Student: A phenylalanine near the end of the last helix stands out in this site on S100-B, a calcium-binding protein.

The target sequence is: MSELEKAMVALIDVFHQYSGREGDKHKLKKSELKELINNELSHFLEEIKEQEVVDKVMETLDEDGDGECDFQEFMAFVAMVTTACHEFFEHE

The starting nanobody, numbered sequentially along its chain, is: QVQLQESGGGLVQPGGSLRLSCAASGSDSLILNMGWYRQVPGKERELVATILSGGSTRFADSARGRFTISRGNAKNTVYLQMNNLKPEDTAVYYCWSFSLSKPNPHTWGQGTQVTVSS

Backbone model:
């Protein structure tokens, strides 16, 4: 597998590691999303401690309004974080 | 949409210091990256410093060692501490943010003038 394919598999694996914990195993609940961010993105994002912050993040990601984050919404979130990191390294 | 309010610019003598502030408001979006650019008339805006939500910082070569960037207690506030200012630091300083929002994740402040002159 290429490095890109390995990265894509890693994203899928991480999503399922957290979504598979409770309830609908194909979606992330607020608690699962919070743990994913705090455990897997700790160098890019400040630790989420406040419920209000979790609520705001989920509201932004949850396109269909069901209170949970599906894989497509997770990938959109990853794209935004990756873009912020990419711009962090850019010189204009 | 995120709104950025800058403050702290002014006139200072060479070797002096200024502290710029930028407060973000007007959105319930998570801010992922914030920072400062500057612009001298007739030139393009250039990066000065940035800070990620997680706390990592980056500086342009011209700022490294003289400037520091930090986040305030409110988390949506950033500060640029500028020490040992030189005449070539004279510019309009713009706060900038990148947030978890659509379709426009980028926001710029109105700018604050910094003038370094004897």
């Amino acid at each position: 597998m290429s490095e890109l394919e390995k990265a894509m598999v890693a994203l899928i694996d991480v999503f399922h590691q957290y979504s598979g914990r409770e309830g609908d195993k194909h979606k992330l609940k607020k608690s699962e999303l919070k743990e994913l961010i705090n455990n897997e993105l700790s160098h890019f994002l400040e630790e989420i401690k406040e419920q209000e912050v979790v609520d705001k993040v989920m509201e932004t990601l949850d396109e269909d309004g069901d209170g949970e984050c599906d894989f497509q919404e997770f990938m959109a979130f990853v794209a935004m974080v990756t873009t912020a990191c990419h711009e962090f390294f850019e010189h204009e | 949409q995120v709104q950025l309010q800058e403050s702290g610019g002014g006139l200072v003598q060479p070797g002096g210091s200024l502290r710029l502030s930028c407060a973000a408001s007007g959105s319930d979006s998570l801010i992922l990256n914030m920072g400062w650019y500057r612009q001298v008339p007739g030139k393009e805006r250039e990066l000065v410093a940035t800070i990620l939500s997680g706390g990592s910082t980056r500086f342009a070569d011209s700022a490294r060692g003289r400037f520091t960037i930090s986040r305030g207690n409110a988390k949506n506030t950033v500060y640029l501490q500028m020490n040992n200012l030189k005449p070539e630091d004279t510019a309009v300083y713009y706060c900038w943010s990148f947030s978890l929002s659509k379709p426009n994740p980028h926001t710029w402040g109105q700018g604050t003038q910094v003038t370094v002159s004897s």

Where does it sit?

Tutor: Its CDR2 covers that residue, the target's Phe88, and meets the target's loop around Phe44. CDR1 and CDR3 lie against the helices. All structures and binding effects here are computed, not measured, and may be mistaken.

Student: The first candidate has isoleucine in place of Asn33, serine in place of Gly54 and arginine in place of Phe98. Asn33 and Gly54 hydrogen-bond to the target's backbone at Ala84 and Phe44 respectively, while Phe98 lies on its Met80, Thr83, Ala84 and Glu87.

Tutor: Predicted binding is improved, making this the parent for further substitutions. Ile33 meets the target's Ala84 and Phe88, Ser54 adds a bond to its His43 backbone, and Arg98 forms a salt bridge with its Glu87. Any of these could contribute.

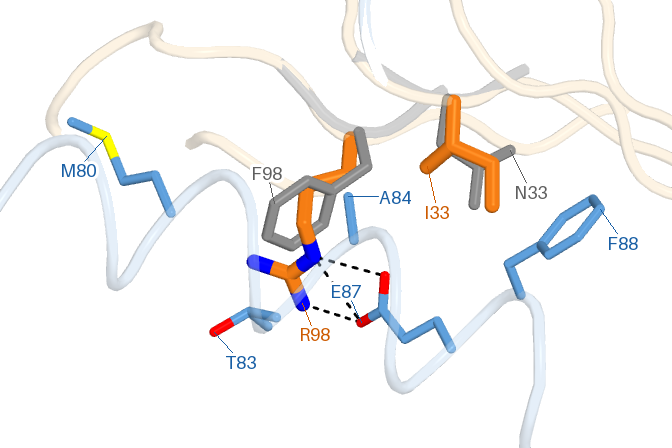
Arg98 and Ile33 near the target's Ala84, Glu87 and Phe88, with old side chains gray, new ones orange and target residues blue. Only one of the repeated predictions is pictured each time, with dashes for its possible hydrogen bonds; a bond that most other predictions lack is treated as absent in the text.

Student: What about phenylalanine in place of Leu30, methionine in place of Ser53, glycine in place of Ser54 and tyrosine in place of Arg98? Leu30 touches the target's Val57, the serines bond to its loop, and Arg98 pairs with its Glu87.

Tutor: This is inferior by the score. Phe30 reaches more hydrophobic surface, but losing the salt bridge and the bonds to the target's His43 and Glu46 probably outweighs that.

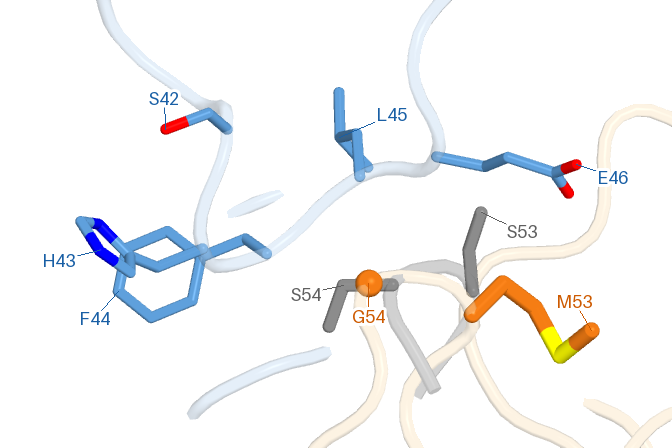
Gly54 and Met53 beside the target's loop from Ser42 to Glu46.

Student: Suppose we put glutamate in place of Asp28, phenylalanine in place of Leu52 and alanine in place of Phe59. Asp28 touches the target's Lys56, Leu52 its Phe44 and Phe88, and Phe59 nothing consistently.

Tutor: That is predicted to impair binding severely. No reliable pose emerges, so contacts cannot explain why.

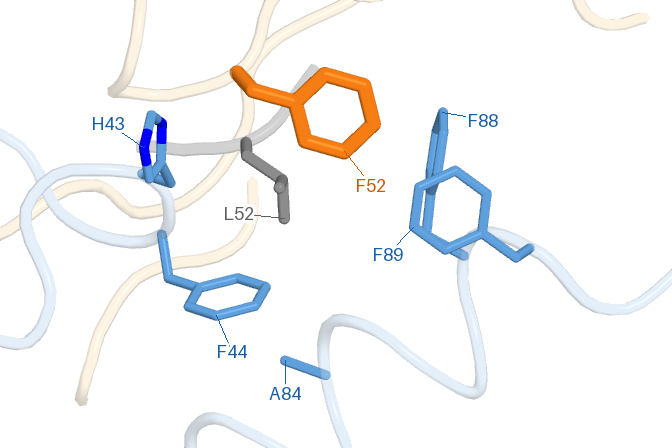
Phe52 near the target's Phe44 and Phe88.

Student: And methionine in place of Thr50, histidine in place of Ser53 and alanine in place of Ser99? Thr50 touches the target's Phe88, Ser53 its Leu45 and Glu46 backbone, and Ser99 has no stable partner.

Tutor: These are predicted to boost binding greatly, and we have a new parent. Met50 stays on the target's Phe88. His53 keeps the backbone bond and also rests against the target's Glu46, which trades its salt bridges for a hydrogen bond from the nanobody's Asn73. A closer fit to the loop may help, though no substitution is isolated.

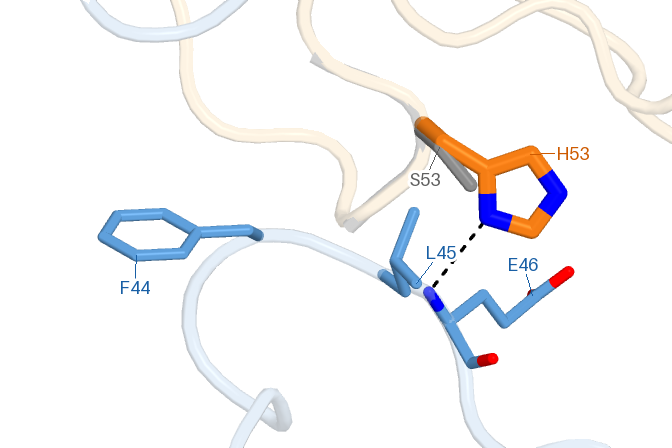
His53 with the target's Phe44, Leu45 and Glu46.

Student: In CDR3, consider leucine in place of Arg98, proline in place of Leu100 and phenylalanine in place of His106. Arg98 and His106 bond to the target's Glu87, and Leu100 contacts its Val57, Phe77 and Met80.

Tutor: Predicted binding is sharply reduced, with no dependable pose. Glu87 loses two polar partners, and proline may distort CDR3.

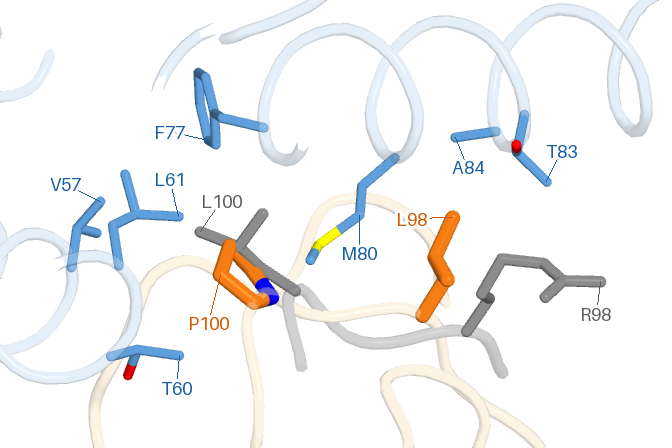
Leu98 and Pro100 near the target's Phe77, Met80 and Thr83.

Student: Next come aspartate in place of Ser27, phenylalanine in place of Leu30, glycine in place of Ser56 and glycine in place of Pro103. Leu30 grazes the target's Val57, Ser56 touches its Phe88, and the others make no lasting contact.

Tutor: This candidate is superior by the score and becomes the parent. Phe30 spans the target's Leu45, Val53 and Val57, Gly56 hardly reaches the target, and the other two stay clear. Filling that hydrophobic patch is a plausible reason, although Phe30 also appeared in an earlier, inferior combination.

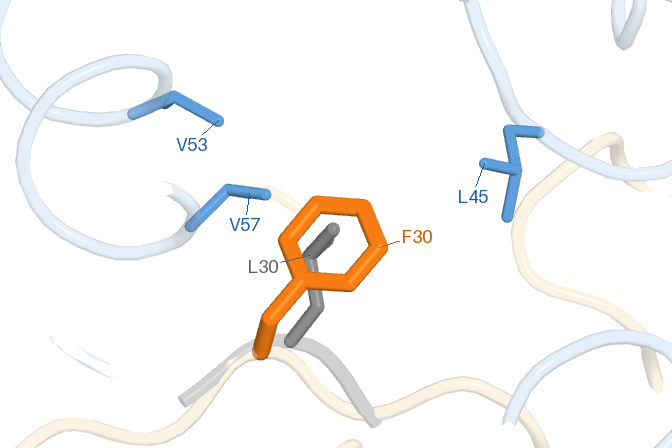
Phe30 with the target's Leu45, Val53 and Val57.

Student: How about tyrosine in place of Phe30, valine in place of Ile33, methionine in place of Leu52 and threonine in place of Ser101? Phe30 fills that patch, Ile33 and Leu52 touch the target's Phe88, and Ser101 brushes its Thr60 and Met80.

Tutor: They are predicted to diminish binding markedly. Val33 and Met52 gain the target's Cys85, but Tyr30 loses its Leu45. A hydroxyl may suit that oily patch poorly.

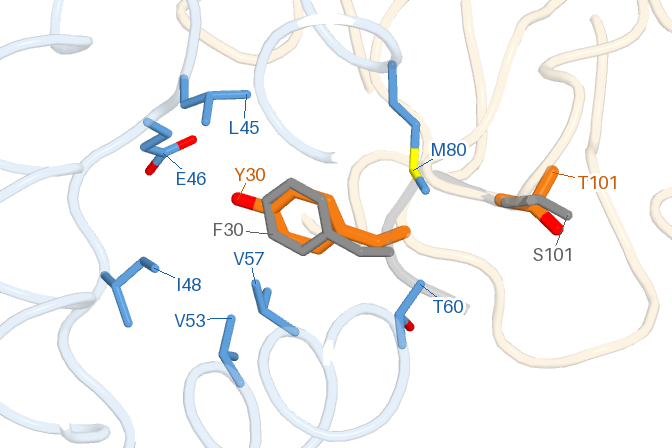
Tyr30 and Thr101 near the target's Val53, Val57 and Met80.

Student: Take glutamine in place of Phe30, glutamine in place of Leu32 and lysine in place of Leu52. Phe30 covers the same patch, Leu32 the target's Val81 and Ala84, and Leu52 its Phe88.

Tutor: The result is far inferior by the score, and its placement is uncertain. Burying three polar side chains against nonpolar surface would probably cost hydration with little in return.

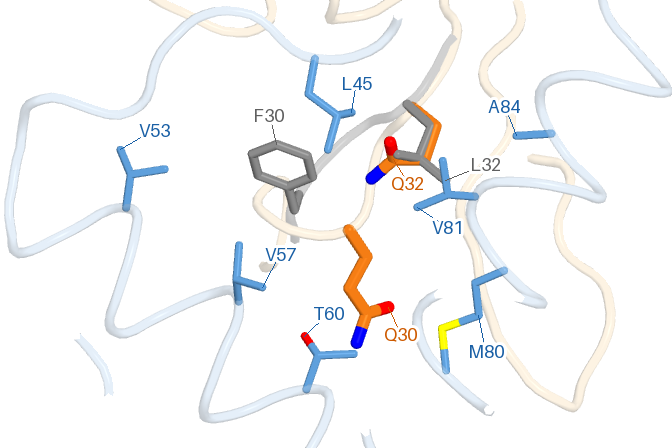
Gln30 and Gln32, overlaid on the parent's pose, near the target's Leu45, Val57 and Val81.

Student: What of tryptophan in place of Phe30, leucine in place of Ile33 and phenylalanine in place of Leu52? Again Phe30 occupies the patch, with Ile33 on the target's Ala84 and Phe88, and Leu52 on Phe88 too.

Tutor: Predicted binding is greatly reduced. Trp30 extends to the target's Ile37 and Ile48, and Phe52 also touches more, while Leu33 leaves the target's Ala84. The larger rings might disturb neighboring contacts, but the cause is unclear.

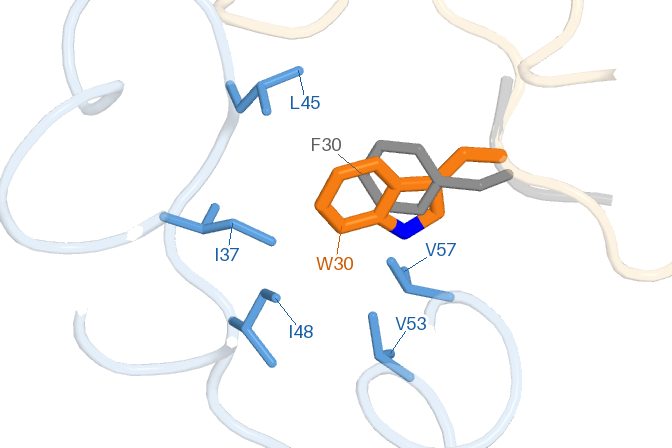
Trp30 among the target's Ile37, Leu45, Ile48, Val53 and Val57.

Student: Now leucine in place of Phe30, glycine in place of Ser54, lysine in place of Arg98 and tyrosine in place of Leu100. The old residues engage, in order, the target's Leu45 patch, its loop, its Thr83, Ala84 and Glu87, and its Thr60, Phe77 and Met80.

Tutor: This is predicted to impair binding heavily. Tyr100 bonds to the target's Val57 backbone and Lys98 keeps the salt bridge. However, Leu30 only skims the patch and Gly54 drops the bond to the target's His43, losses that may dominate.

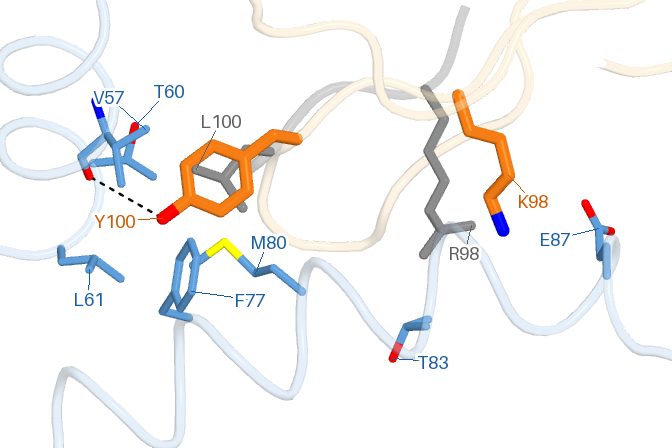
Tyr100 and Lys98 near the target's Val57, Met80 and Glu87.

Student: Another candidate has serine in place of Asp28, alanine in place of Ile33 and isoleucine in place of Leu52. Asp28 forms a salt bridge with the target's Lys56, and the other two share its Phe88.

Tutor: By the score, it is much inferior. Ile52 still touches Phe88, but Ala33 falls short and Ser28 gives up the charge pair, both plausible costs.

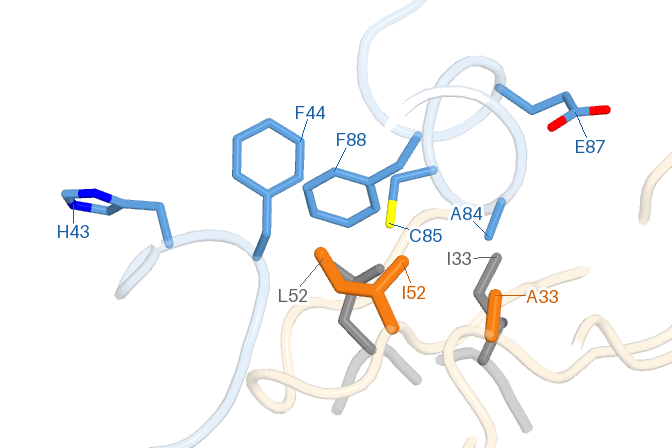
Ile52 and Ala33 near the target's Ala84, Cys85 and Phe88.

Student: What happens with glutamate in place of Leu52, leucine in place of Arg58 and arginine in place of His106? Leu52 and Arg58 rest on the target's Phe88, and His106 hydrogen-bonds to its Glu87.

Tutor: Predicted binding is strongly reduced, although Arg106 makes a salt bridge with Glu87 and Leu58 reaches the target's His91 and Glu92. Glu52 presses a negative charge against Phe88, which is probably unfavorable.

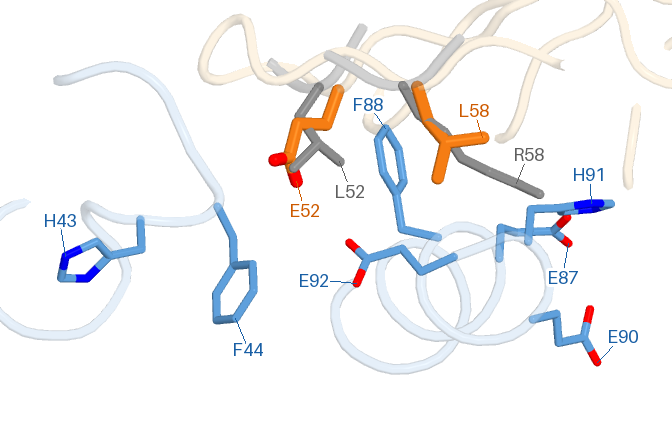
Leu58 and Glu52 near the target's Phe88, His91 and Glu92.

Student: Consider methionine in place of Ile51, tyrosine in place of His53, valine in place of Arg58 and lysine in place of Arg98. Ile51 grazes the target's Phe88, Arg58 lies on it, His53 holds its Leu45 and Glu46, and Arg98 its Glu87.

Tutor: Together they are predicted to diminish binding steeply. The pose is too uncertain to identify a cause.

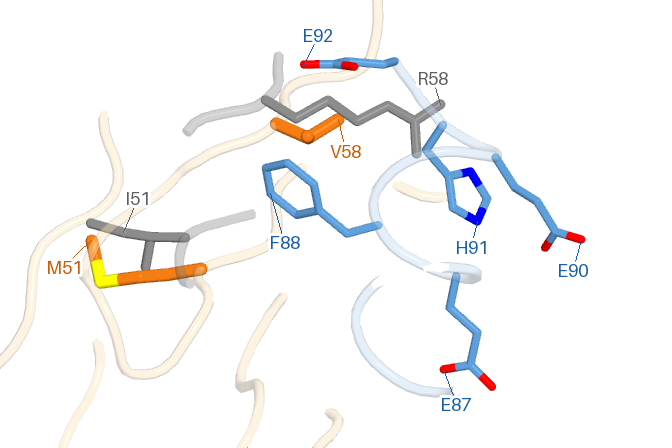
Val58 and Met51 near the target's Phe88 and His91.

Student: And isoleucine in place of Leu32, lysine in place of Leu52, threonine in place of Ser54 and arginine in place of Leu100? The leucines contact the target's Val81, Phe88 and Phe77 respectively, and Ser54 bonds to its loop.

Tutor: That is far inferior by the score, again without a trustworthy pose. Two positive charges facing hydrophobic surface are likely suspects.

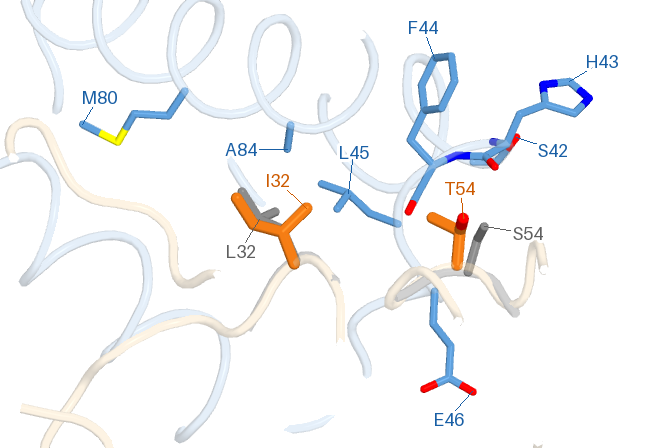
Thr54 and Ile32, overlaid on the parent's pose, near the target's Phe44, Leu45 and Ala84.

Student: Then there are isoleucine in place of Leu32, glutamine in place of Ser54, histidine in place of Arg98 and tyrosine in place of Ser101. Leu32 touches the target's Val81 and Ala84, Ser54 its loop, Arg98 its Glu87, and Ser101 just brushes its Met80.

Tutor: They are predicted to impair binding substantially. Gln54 loses the loop hydrogen bonds, His98 offers only a hydrogen bond to Glu87, and Ile32 leaves Val81. Each could matter.

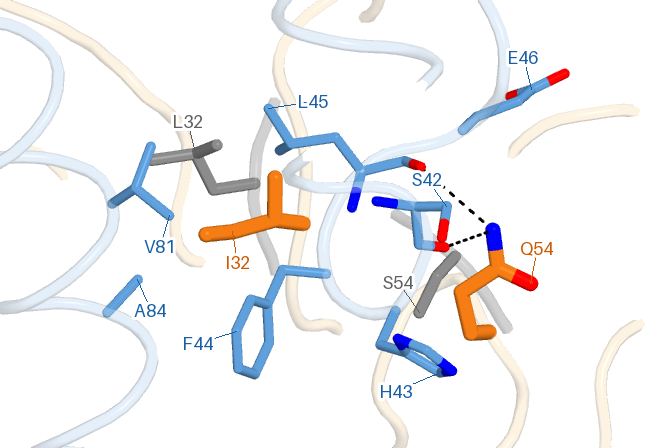
Gln54 and Ile32 near the target's His43, Leu45 and Ala84.

Student: What about leucine in place of Ile51, isoleucine in place of Leu52 and threonine in place of Ser54? Ile51 skims the target's Phe88, Leu52 rests on it, and Ser54 bonds to the target's His43 and Phe44.

Tutor: Predicted binding is much reduced. Leu51 and Ile52 keep similar contacts, but Thr54 loses those hydrogen bonds. Its extra methyl may prevent a close approach to the loop.

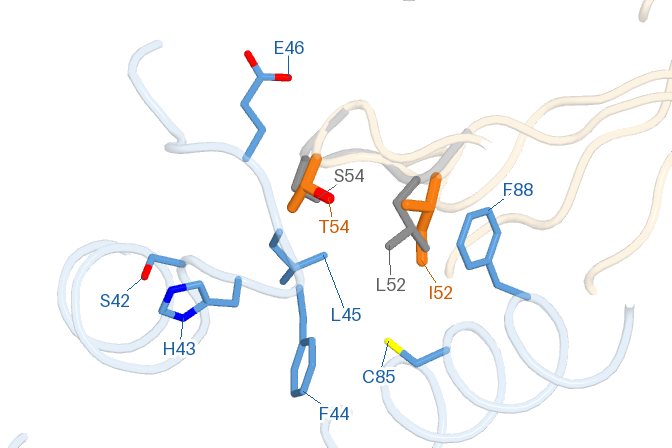
Thr54 and Ile52 near the target's Phe44, Leu45 and Phe88.

Student: Which design is best overall?

Tutor: The parent from the sixth candidate, which retains the first and fourth candidates' substitutions and is far superior to the start by the score.

Its sequence is: QVQLQESGGGLVQPGGSLRLSCAASGDDSFILIMGWYRQVPGKERELVAMILHSGGTRFADSARGRFTISRGNAKNTVYLQMNNLKPEDTAVYYCWSRALSKGNPHTWGQGTQVTVSS

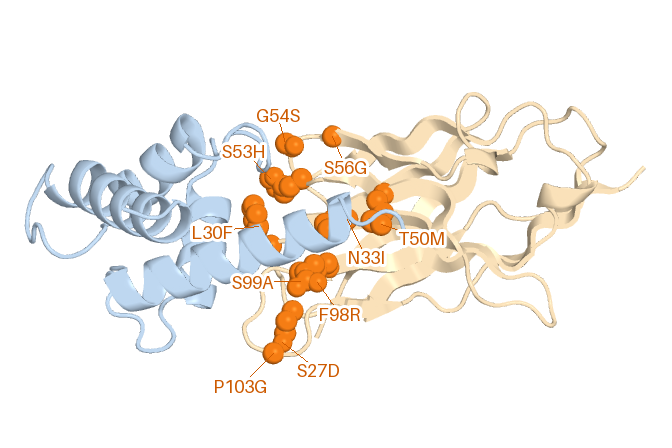
The final complex, with the target pale blue, the nanobody pale orange and side chains differing from the start as orange spheres.

Student: So what does this target want?

Tutor: The predictions favor nonpolar side chains on its hydrophobic surface: the nanobody's Phe30 on the target's Leu45, Val53 and Val57, Leu32 on its Val81 and Ala84, Leu100 on its Phe77 and Met80, and Ile33, Met50 and Leu52 around its Phe88. They favor the nanobody's His53 and small Ser54 for bonding to the loop backbone, with Arg98 and Asp28 opposite the target's Glu87 and Lys56. They disfavor polar or charged groups on the hydrophobic patches, larger rings at the nanobody's positions 30 and 52, and bulkier residues at its position 54. Because the substitutions come in groups, each individual preference remains an inference.